Student: How does an antibody grip a site made mostly of loops, where exposed backbone and charged groups lie among prolines and isoleucines? The target is a gamma carbonic anhydrase family protein from a Dehalococcoidia bacterium.

Target: MIRTLDGKSPKIDPTAFVSEFAYVVGDVELGPNSSIWPGAVIRADSGKIQIGGGSNIQDNSVLHADADAKIGDNVTIGHGVVAMLGRSEMAVSLETGPH

Starting Fv: VH: DVQLQESGPSLVKPSQTLSLTCSVTGDSITNKAWSWIRKFPGNRLEYMGYVKNEEYAYYNPSLKSRISITRDTSKNQYYLDLNSVTTEDTATYYCANGALDYWGQGTLVTVSA VL: DIVLTQSPATLSVTPGNSVSLSCRASQSVSKYLHWYQQKSHESPRLLIKFASQLHSGIPSRFSGSGSGTDFTLSINSVETEDFGMYFCQQSKDFLYTFGGGTKLEIK

Structure prediction before any mutation:
């Protein structure tokens, strides 16, 4: 599911994979060869979430940000819930693997 | 391997809608993006946009008011509709996959009164 | 829009000689730069992807280099089947753009 929030729609590279069972909402940018797997939630409430090329957001992971956040290139966010700090102006840290 | 084939009219009158079909064989069009590109006289290439699914398509902003790219997964086909054409829309139209590594043969569409 | 400027517009070469074609981007495209060949009455053919990766089935006389804003396509020992148009294309931005092309012709 790919949804607009507050007039901002996701921008998705044509080579990016988005599962039909993922939820991608708001000002989200998906780079080349990125992938969003089943049950993953990417929700940009008031900032932009940028996902770099080759990055992989695995099953049932959650990326939520209240401010601008950037996942770099070739990053894997493992299975499970990942809570991102949305109030910080600092770039979102790379996370790998479930707990 | 994947093969793409454009089909549609070769002549369209100004103000009409240009409608093209791309037939895809050798792969399913589901879960992948499918593009349209055109080449003007004088060798200028322009990316027109792509369709990913019924929820998402991307269009070149210069065409956004006039373009629609849709698909029919039961026929393994996707489509270009370009409204309100002018002679400036005369070009060779190509279908291609999302990565632009598989292209159709191209079809020349002339817009003329 | 990211503008790609190719030079020279036309390059004349005797078969057996080597050539280099330039593509310059108006802003950094990192490694997201691709090269295509288009012969008369044919569709574009991918040669090099991601600046330097030779596409499957492309002869090893083709090579690519560069990153950021400056990119080069090299053809070692040009063969008669290599004459035609060459285009660069960037995929860094969501709006893909192409260079104006270089025509490679027999001297």
């Amino acid at each position: 599911m790919i949804r607009t929030l507050d007039g901002k729609s996701p921008k998705i590279d044509p080579t990016a994979f988005v599962s039909e069972f993922a939820y991608v909402v708001g000002d989200v940018e998906l780079g080349p060869n990125s992938s969003i797997w089943p049950g993953a939630v990417i929700r940009a409430d008031s900032g932009k979430i940028q996902i770099g090329g080759g990055s992989n957001i695995q099953d049932n992971s959650v990326l939520h940000a209240d401010a601008d956040a950037k996942i770099g290139d070739n990053v894997t966010i493992g299975h499970g819930v990942v809570a991102m700090l949305g109030r910080s102006e600092m770039a979102v840290s790379l996370e790998t693997g479930p707990h | 391997d994947v093969q793409l084939q454009e089909s549609g009219p070769s002549l369209v009158k100004p103000s009409q809608t240009l409608s093209l079909t791309c037939s895809v064989t050798g792969d399913s069009i589901t879960n992948k993006a499918w593009s349209w590109i055109r080449k003007f006289p004088g060798n200028r290439l322009e990316y027109m946009g792509y369709v990913k699914n019924e929820e998402y398509a991307y269009y070149n902003p210069s065409l956004k008011s006039r373009i629609s790219i849709t698909r029919d997964t039961s026929k393994n086909q996707y489509y270009l509709d370009l409204n309100s054409v002018t002679t400036e829309d005369t070009a060779t139209y190509y279908c291609a996959n999302g990565a632009l590594d598989y292209w159709g043969q191209g079809t020349l569409v002339t817009v003329s009164a | 829009d990211i503008v790609l400027t190719q030079s020279p517009a036309t390059l004349s070469v005797t078969p057996g000689n080597s050539v280099s074609l330039s593509c310059r981007a108006s802003q950094s495209v990192s490694k997201y730069l691709h090269w295509y060949q288009q012969k008369s009455h044919e569709s574009p053919r991918l040669l090099i992807k991601f600046a330097s990766q030779l596409h499957s089935g492309i002869p090893s006389r083709f090579s690519g280099s560069g990153s950021g804003t400056d990119f080069t396509l090299s053809i070692n020992s040009v063969e008669t089947e290599d004459f035609g148009m060459y285009f660069c294309q960037q995929s860094k931005d969501f709006l893909y753009t192409f260079g104006g092309g270089t025509k490679l012709e027999i001297k």

Tutor: It must match the nonpolar patches while replacing the water that polar groups give up. Every structure and binding effect here is computed, not measured. Numbering is sequential along each chain, and the template is the best design so far.

Student: Take heavy-chain Gly98→Ala with light-chain Tyr96→Leu. The glycine grazes target Pro14 and Thr15; the tyrosine hydrogen-bonds to target Asp13 and rests against Pro14.

Tutor: This candidate is expected to be a weaker binder. Ala98 gains contact, but Leu96 loses its hold. The missing tyrosine may be responsible, though neither replacement is isolated.

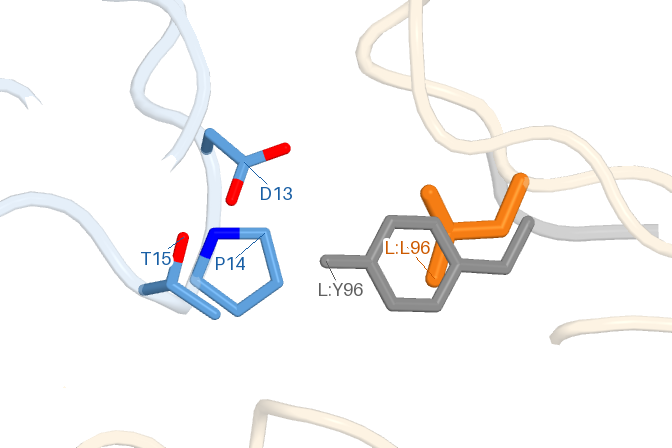
Light-chain Tyr96→Leu near target Asp13, Pro14 and Thr15, with the old side chain gray, the new orange and the target blue. These views use one predicted model apiece and draw its polar contacts as dashes; the description keeps to bonds found in a majority of the models.

Student: And heavy-chain Gly98→Leu alone, in CDR-H3?

Tutor: It is predicted to be strongly deleterious, with no reliable placement of the antibody. There may be too little room beside target Pro14 and Thr15.

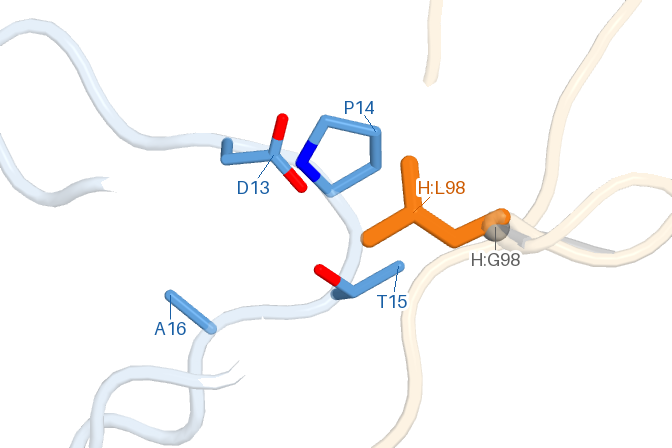
Heavy-chain Gly98→Leu, overlaid on the template's pose, near target Asp13 through Ala16.

Student: Suppose heavy-chain Tyr56→Phe accompanies Gly98→Leu. Tyr56 lies against target Ile2, Pro10 and Ile12, hydrogen-bonding to the backbone of the latter two.

Tutor: The calculation strongly disfavors the pair, and the pose is uncertain. Leu98 does that alone, so we learn little about phenylalanine.

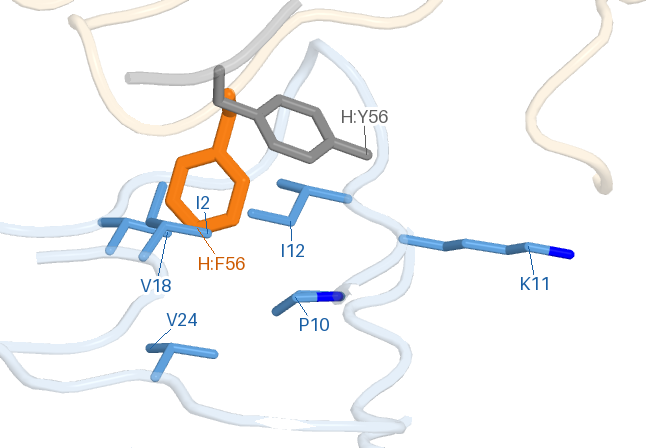
Heavy-chain Tyr56→Phe, overlaid on the template's pose, near target Ile2, Pro10 and Ile12.

Student: What about heavy-chain Tyr56→Gln by itself?

Tutor: That is predicted to be harmful, again without a trustworthy pose. Glutamine can hydrogen-bond, but probably cannot replace the ring's broad nonpolar contact.

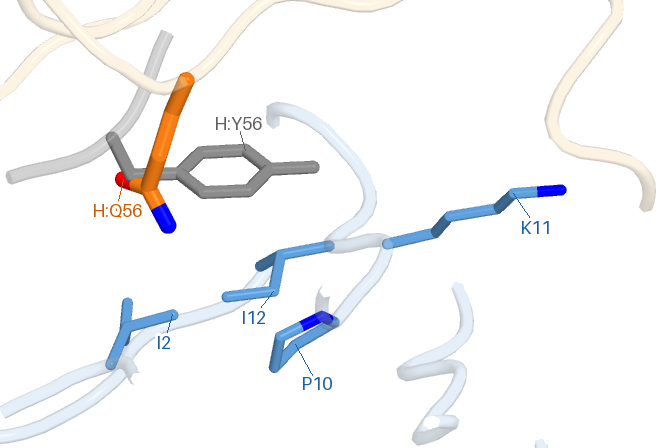
Heavy-chain Tyr56→Gln near target Ile2, Pro10 and Ile12.

Student: Heavy-chain Lys52 hydrogen-bonds to the backbone of target Ala16. How does Lys52→Val fare?

Tutor: It is predicted to be neutral, so the template stays. Valine only brushes target Ile2, and light-chain Tyr96 loses its bond to Asp13. New contacts from heavy-chain Thr30 and Asn31 to target Phe17, Val18 and Glu20 may compensate.

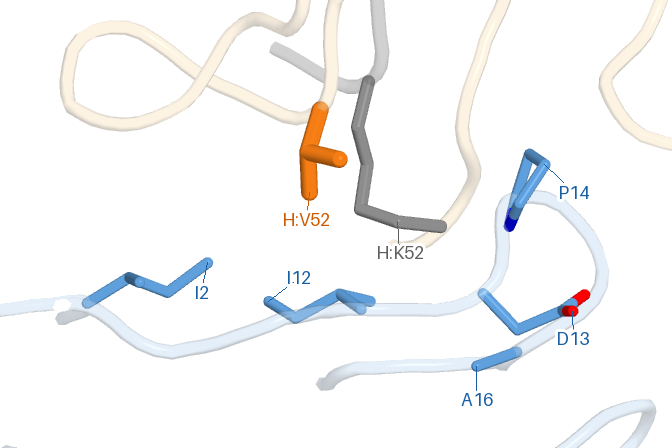
Heavy-chain Lys52→Val near target Ile2 and Ala16.

Student: Consider heavy-chain Glu55→Gly with light-chain Tyr32→Trp. The glutamate touches target Met1 and hydrogen-bonds to Ile2's backbone; the tyrosine meets target Pro32.

Tutor: Expect a much weaker binder, with no dependable pose. Lost glutamate contacts, tryptophan's bulk or both could be responsible.

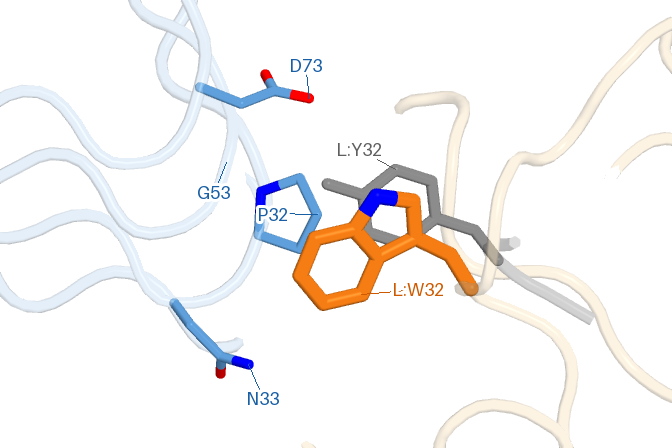
Light-chain Tyr32→Trp near target Pro32, Asn33, Gly53 and Asp73.

Student: Light-chain Phe94, in CDR-L3, covers target Lys11, Ile12, Asp13, Glu29 and Leu30. What does Phe94→Gln do?

Tutor: The calculation favors it, and this candidate becomes the template. Glutamine keeps contact with Lys11 and Ile12 and hydrogen-bonds to Ile12's backbone. A slimmer, more flexible side chain may suit this largely charged patch.

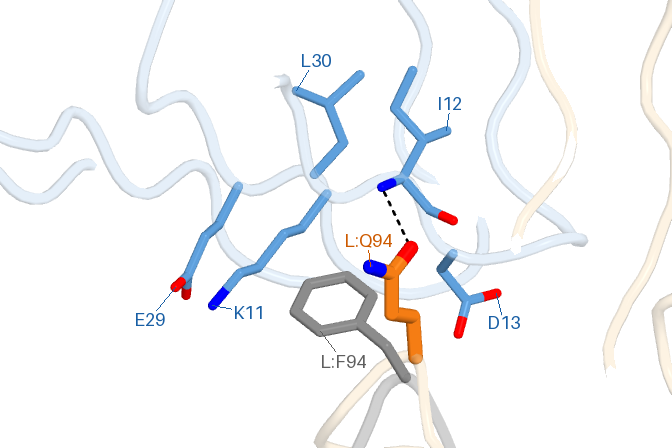
Light-chain Phe94→Gln near target Lys11, Ile12, Asp13, Glu29 and Leu30.

Student: And heavy-chain Ala99→Asn, where alanine skims target Thr15?

Tutor: It is predicted to be deleterious. Asparagine still only skims Thr15, while light-chain Tyr96 loses packing against target Asp13, perhaps through a shift in the loops.

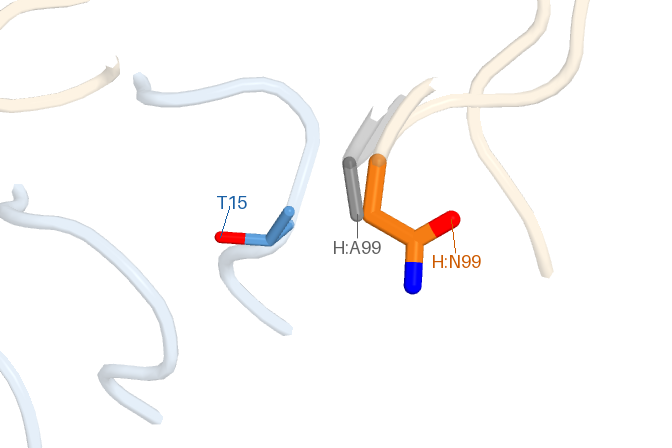
Heavy-chain Ala99→Asn near target Thr15.

Student: What of heavy-chain Glu55→Trp with light-chain Ser30→His? In this template, Glu55 also forms a salt bridge with target Arg3, and Ser30 grazes target Asp73.

Tutor: The pair is disfavored by the calculation. Trp55 makes no lasting contact, and His30 remains marginal. Losing the glutamate's polar interactions is the likelier cause, though unproven.

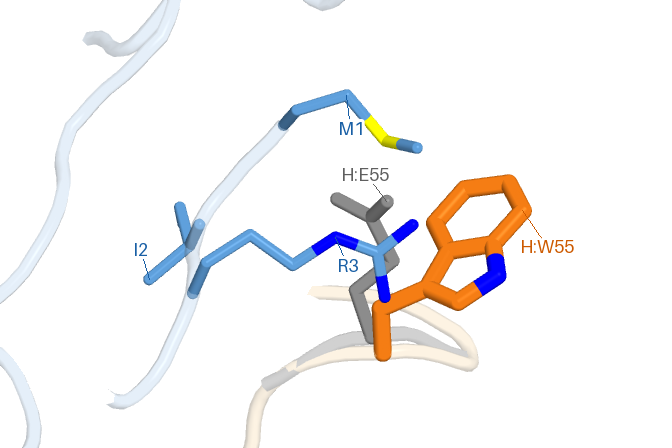
Heavy-chain Glu55→Trp near target Met1, Ile2 and Arg3.

Student: Light-chain Tyr32, in CDR-L1, now lies against target Pro32 and Asp73 and hydrogen-bonds to the aspartate. How about Tyr32→Ile?

Tutor: A weaker binder is expected. Isoleucine keeps Pro32 but loses Asp73, presumably for want of reach and a hydrogen-bond donor.

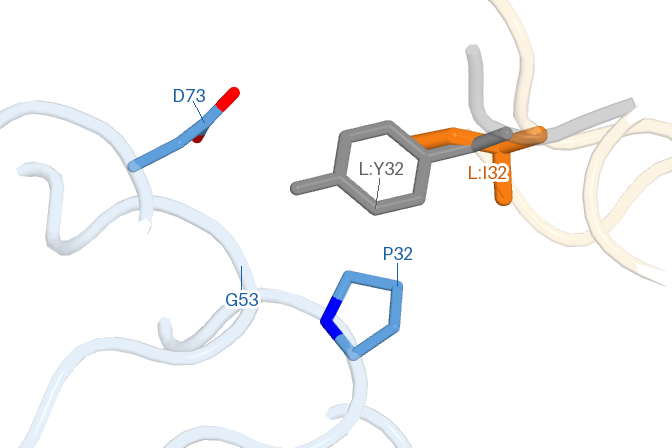
Light-chain Tyr32→Ile near target Pro32, Gly53 and Asp73.

Student: And light-chain Tyr32→Asn?

Tutor: The prediction is harmful. Asparagine has a donor but seems too short, missing target Asp73 and scarcely reaching Pro32.

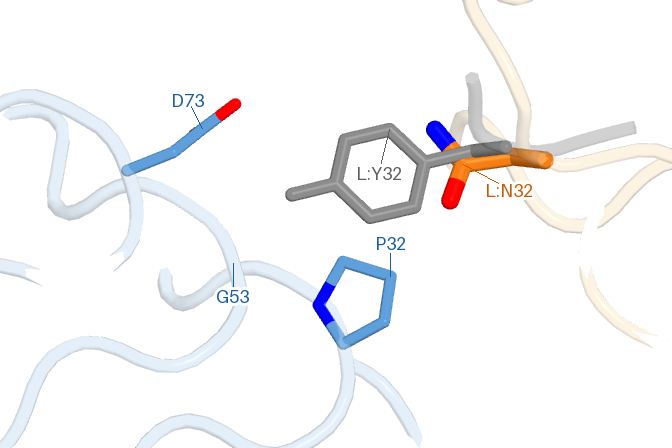
Light-chain Tyr32→Asn near target Pro32, Gly53 and Asp73.

Student: What happens with light-chain Ser30→Asn, at the fringe of target Asp73?

Tutor: It is predicted to be harmless but no gain, so serine stays. Asparagine's contact is equally faint, suggesting this position contributes little.

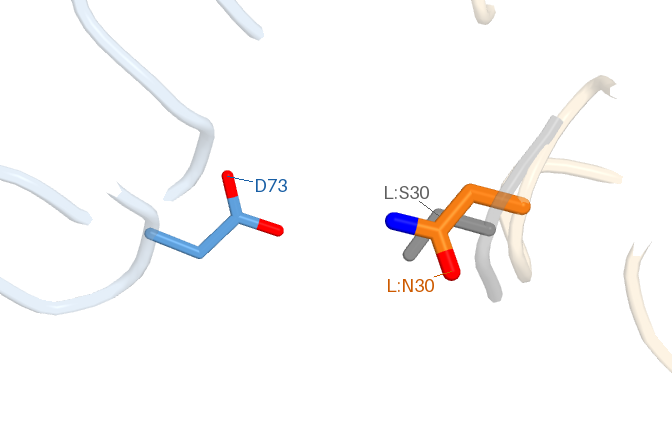
Light-chain Ser30→Asn near target Asp73.

Student: How about heavy-chain Gly98→Trp, beside target Pro14 and Thr15?

Tutor: The calculation heavily disfavors it and finds no convincing pose. As with leucine, crowding is plausible.

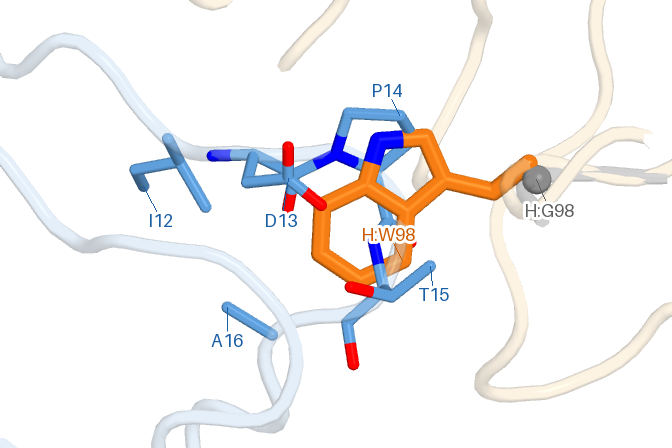
Heavy-chain Gly98→Trp, overlaid on the template's pose, near target Ile12 through Ala16.

Student: Light-chain Tyr32→Phe keeps the ring and removes the hydroxyl that bonds to target Asp73. What follows?

Tutor: It is expected to be a weaker binder. Phenylalanine contacts target Pro32, Gly53 and Asp73, yet cannot make the hydrogen bond. All three single replacements here lose that bond, suggesting it matters.

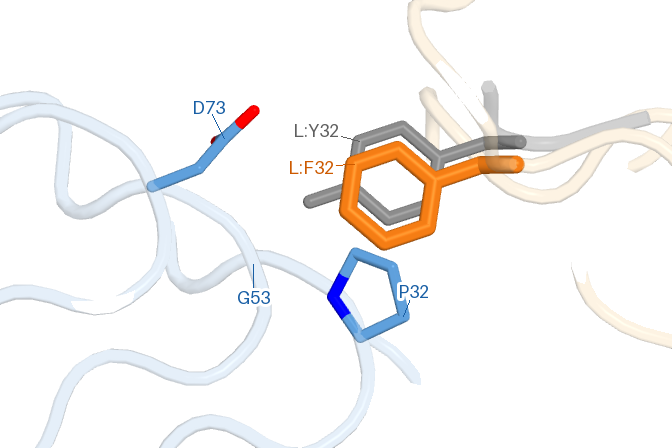
Light-chain Tyr32→Phe near target Pro32, Gly53 and Asp73.

Student: And heavy-chain Gly98→Met, a flexible side chain facing target Pro14 and Thr15?

Tutor: This is predicted to be very harmful, leaving the pose unresolved. Flexibility apparently cannot make up for size.

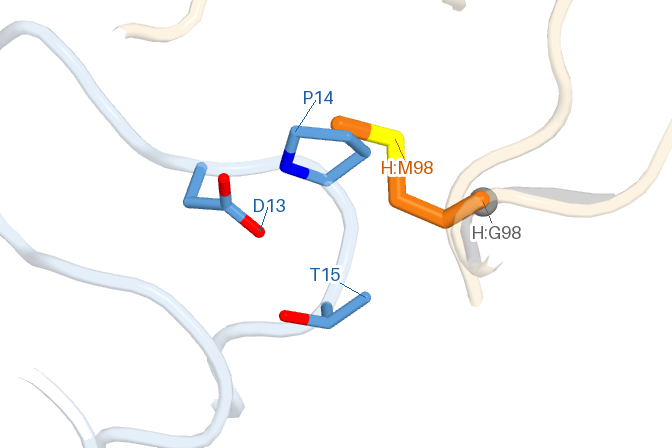
Heavy-chain Gly98→Met, overlaid on the template's pose, near target Asp13, Pro14 and Thr15.

Student: Heavy-chain Tyr58, in CDR-H2, has no consistent target contact. What does Tyr58→Leu do?

Tutor: It is predicted to be beneficial and joins the template. Leucine only brushes target Ile12, so the gain may be indirect. Heavy-chain Glu55 now nestles against target Ile2, while light-chain Gln94 meets Asp13 and moves its hydrogen bond from Ile12's backbone to Leu30's.

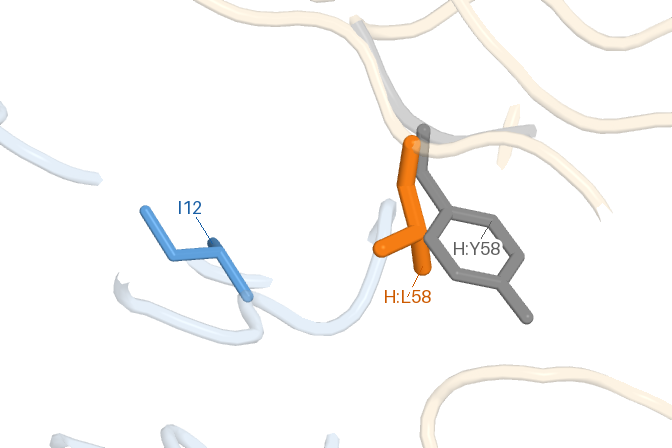
Heavy-chain Tyr58→Leu near target Ile12.

Student: Take light-chain Ser91→Ile with Gln94→Leu. Ser91 grazes target Asp13 and Pro32; Gln94 lies along target Lys11 through Asp13 and bonds to Leu30's backbone.

Tutor: This candidate is expected to be a stronger binder and becomes the template. Ile91 sits against Pro32, and Leu94 keeps the Lys11 through Asp13 contacts without the hydrogen bond; heavy-chain Glu55 loses its packing against Ile2. Burying more nonpolar surface may explain the gain, but neither replacement can be credited alone.

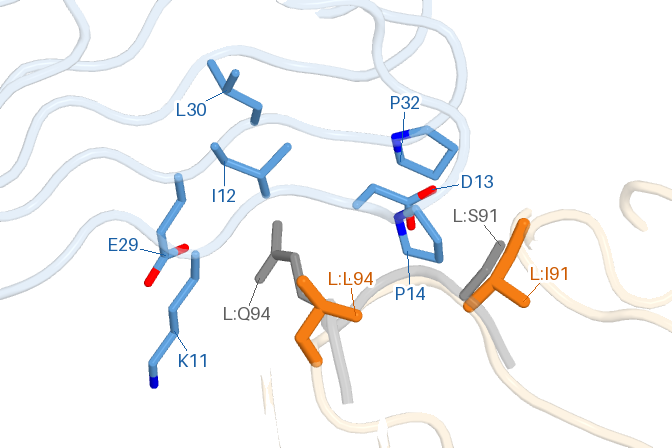
Light-chain Ser91→Ile and Gln94→Leu near target Lys11, Ile12, Asp13 and Pro32.

Student: And heavy-chain Thr30→Arg, where threonine has no lasting target contact?

Tutor: The predicted effect is neutral. Arginine finds no partner either, so threonine stays.

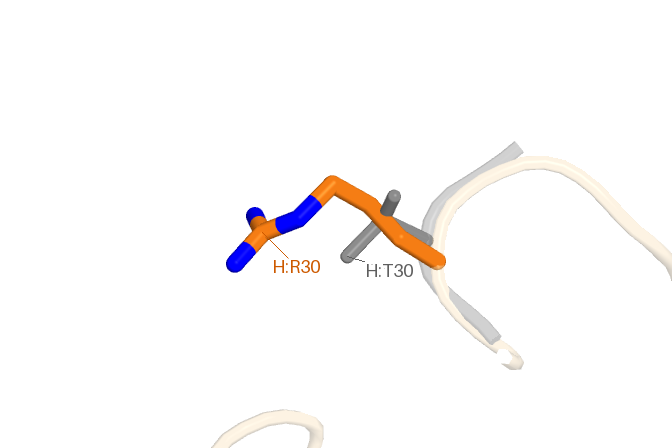
Heavy-chain Thr30→Arg, with no target residue close enough to be drawn.

Student: Which design comes out best?

Tutor: The one carrying heavy-chain Tyr58→Leu and light-chain Ser91→Ile and Phe94→Leu. It is expected to be a much stronger binder than the start, and its interface is confidently predicted.

Final Fv: VH: DVQLQESGPSLVKPSQTLSLTCSVTGDSITNKAWSWIRKFPGNRLEYMGYVKNEEYALYNPSLKSRISITRDTSKNQYYLDLNSVTTEDTATYYCANGALDYWGQGTLVTVSA VL: DIVLTQSPATLSVTPGNSVSLSCRASQSVSKYLHWYQQKSHESPRLLIKFASQLHSGIPSRFSGSGSGTDFTLSINSVETEDFGMYFCQQIKDLLYTFGGGTKLEIK

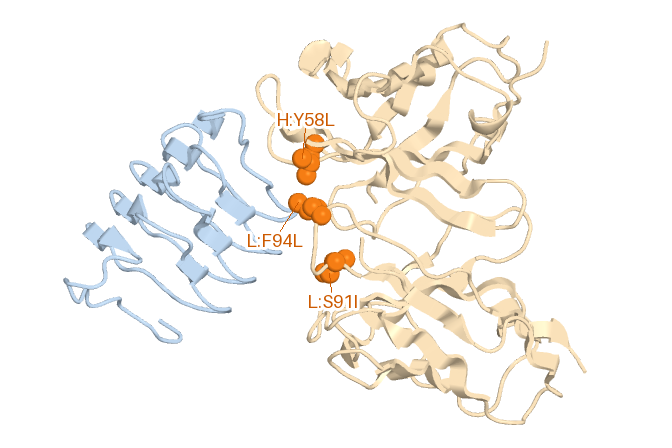
The final complex, with the target pale blue, the binder pale orange and side chains that differ from the start as orange spheres.

Student: What does this target want from a binder?

Tutor: The predictions favor tyrosines that pair nonpolar contact with hydrogen bonding: heavy-chain Tyr56 against the target's Pro10 and Ile12, and light-chain Tyr32 bridging Pro32 and Asp73. Heavy-chain Tyr50 and light-chain Tyr96 play similar roles around target Pro14, bonding to Ile12's backbone and Asp13 respectively, though neither is replaced alone. Heavy-chain Ala33 also meets Pro14, and heavy-chain Glu55 supplies an acid for target Arg3.

They also favor medium-sized aliphatic side chains at heavy-chain 58 and, as a pair, at light-chain 91 and 94, facing target Pro32 and Lys11 through Asp13. Heavy-chain 52 and position 30 of either chain look more tolerant. They argue against giving up the interface's hydrogen-bonding tyrosines, against asparagine at heavy-chain 99, and most clearly against bulk at heavy-chain 98, where glycine is preferred.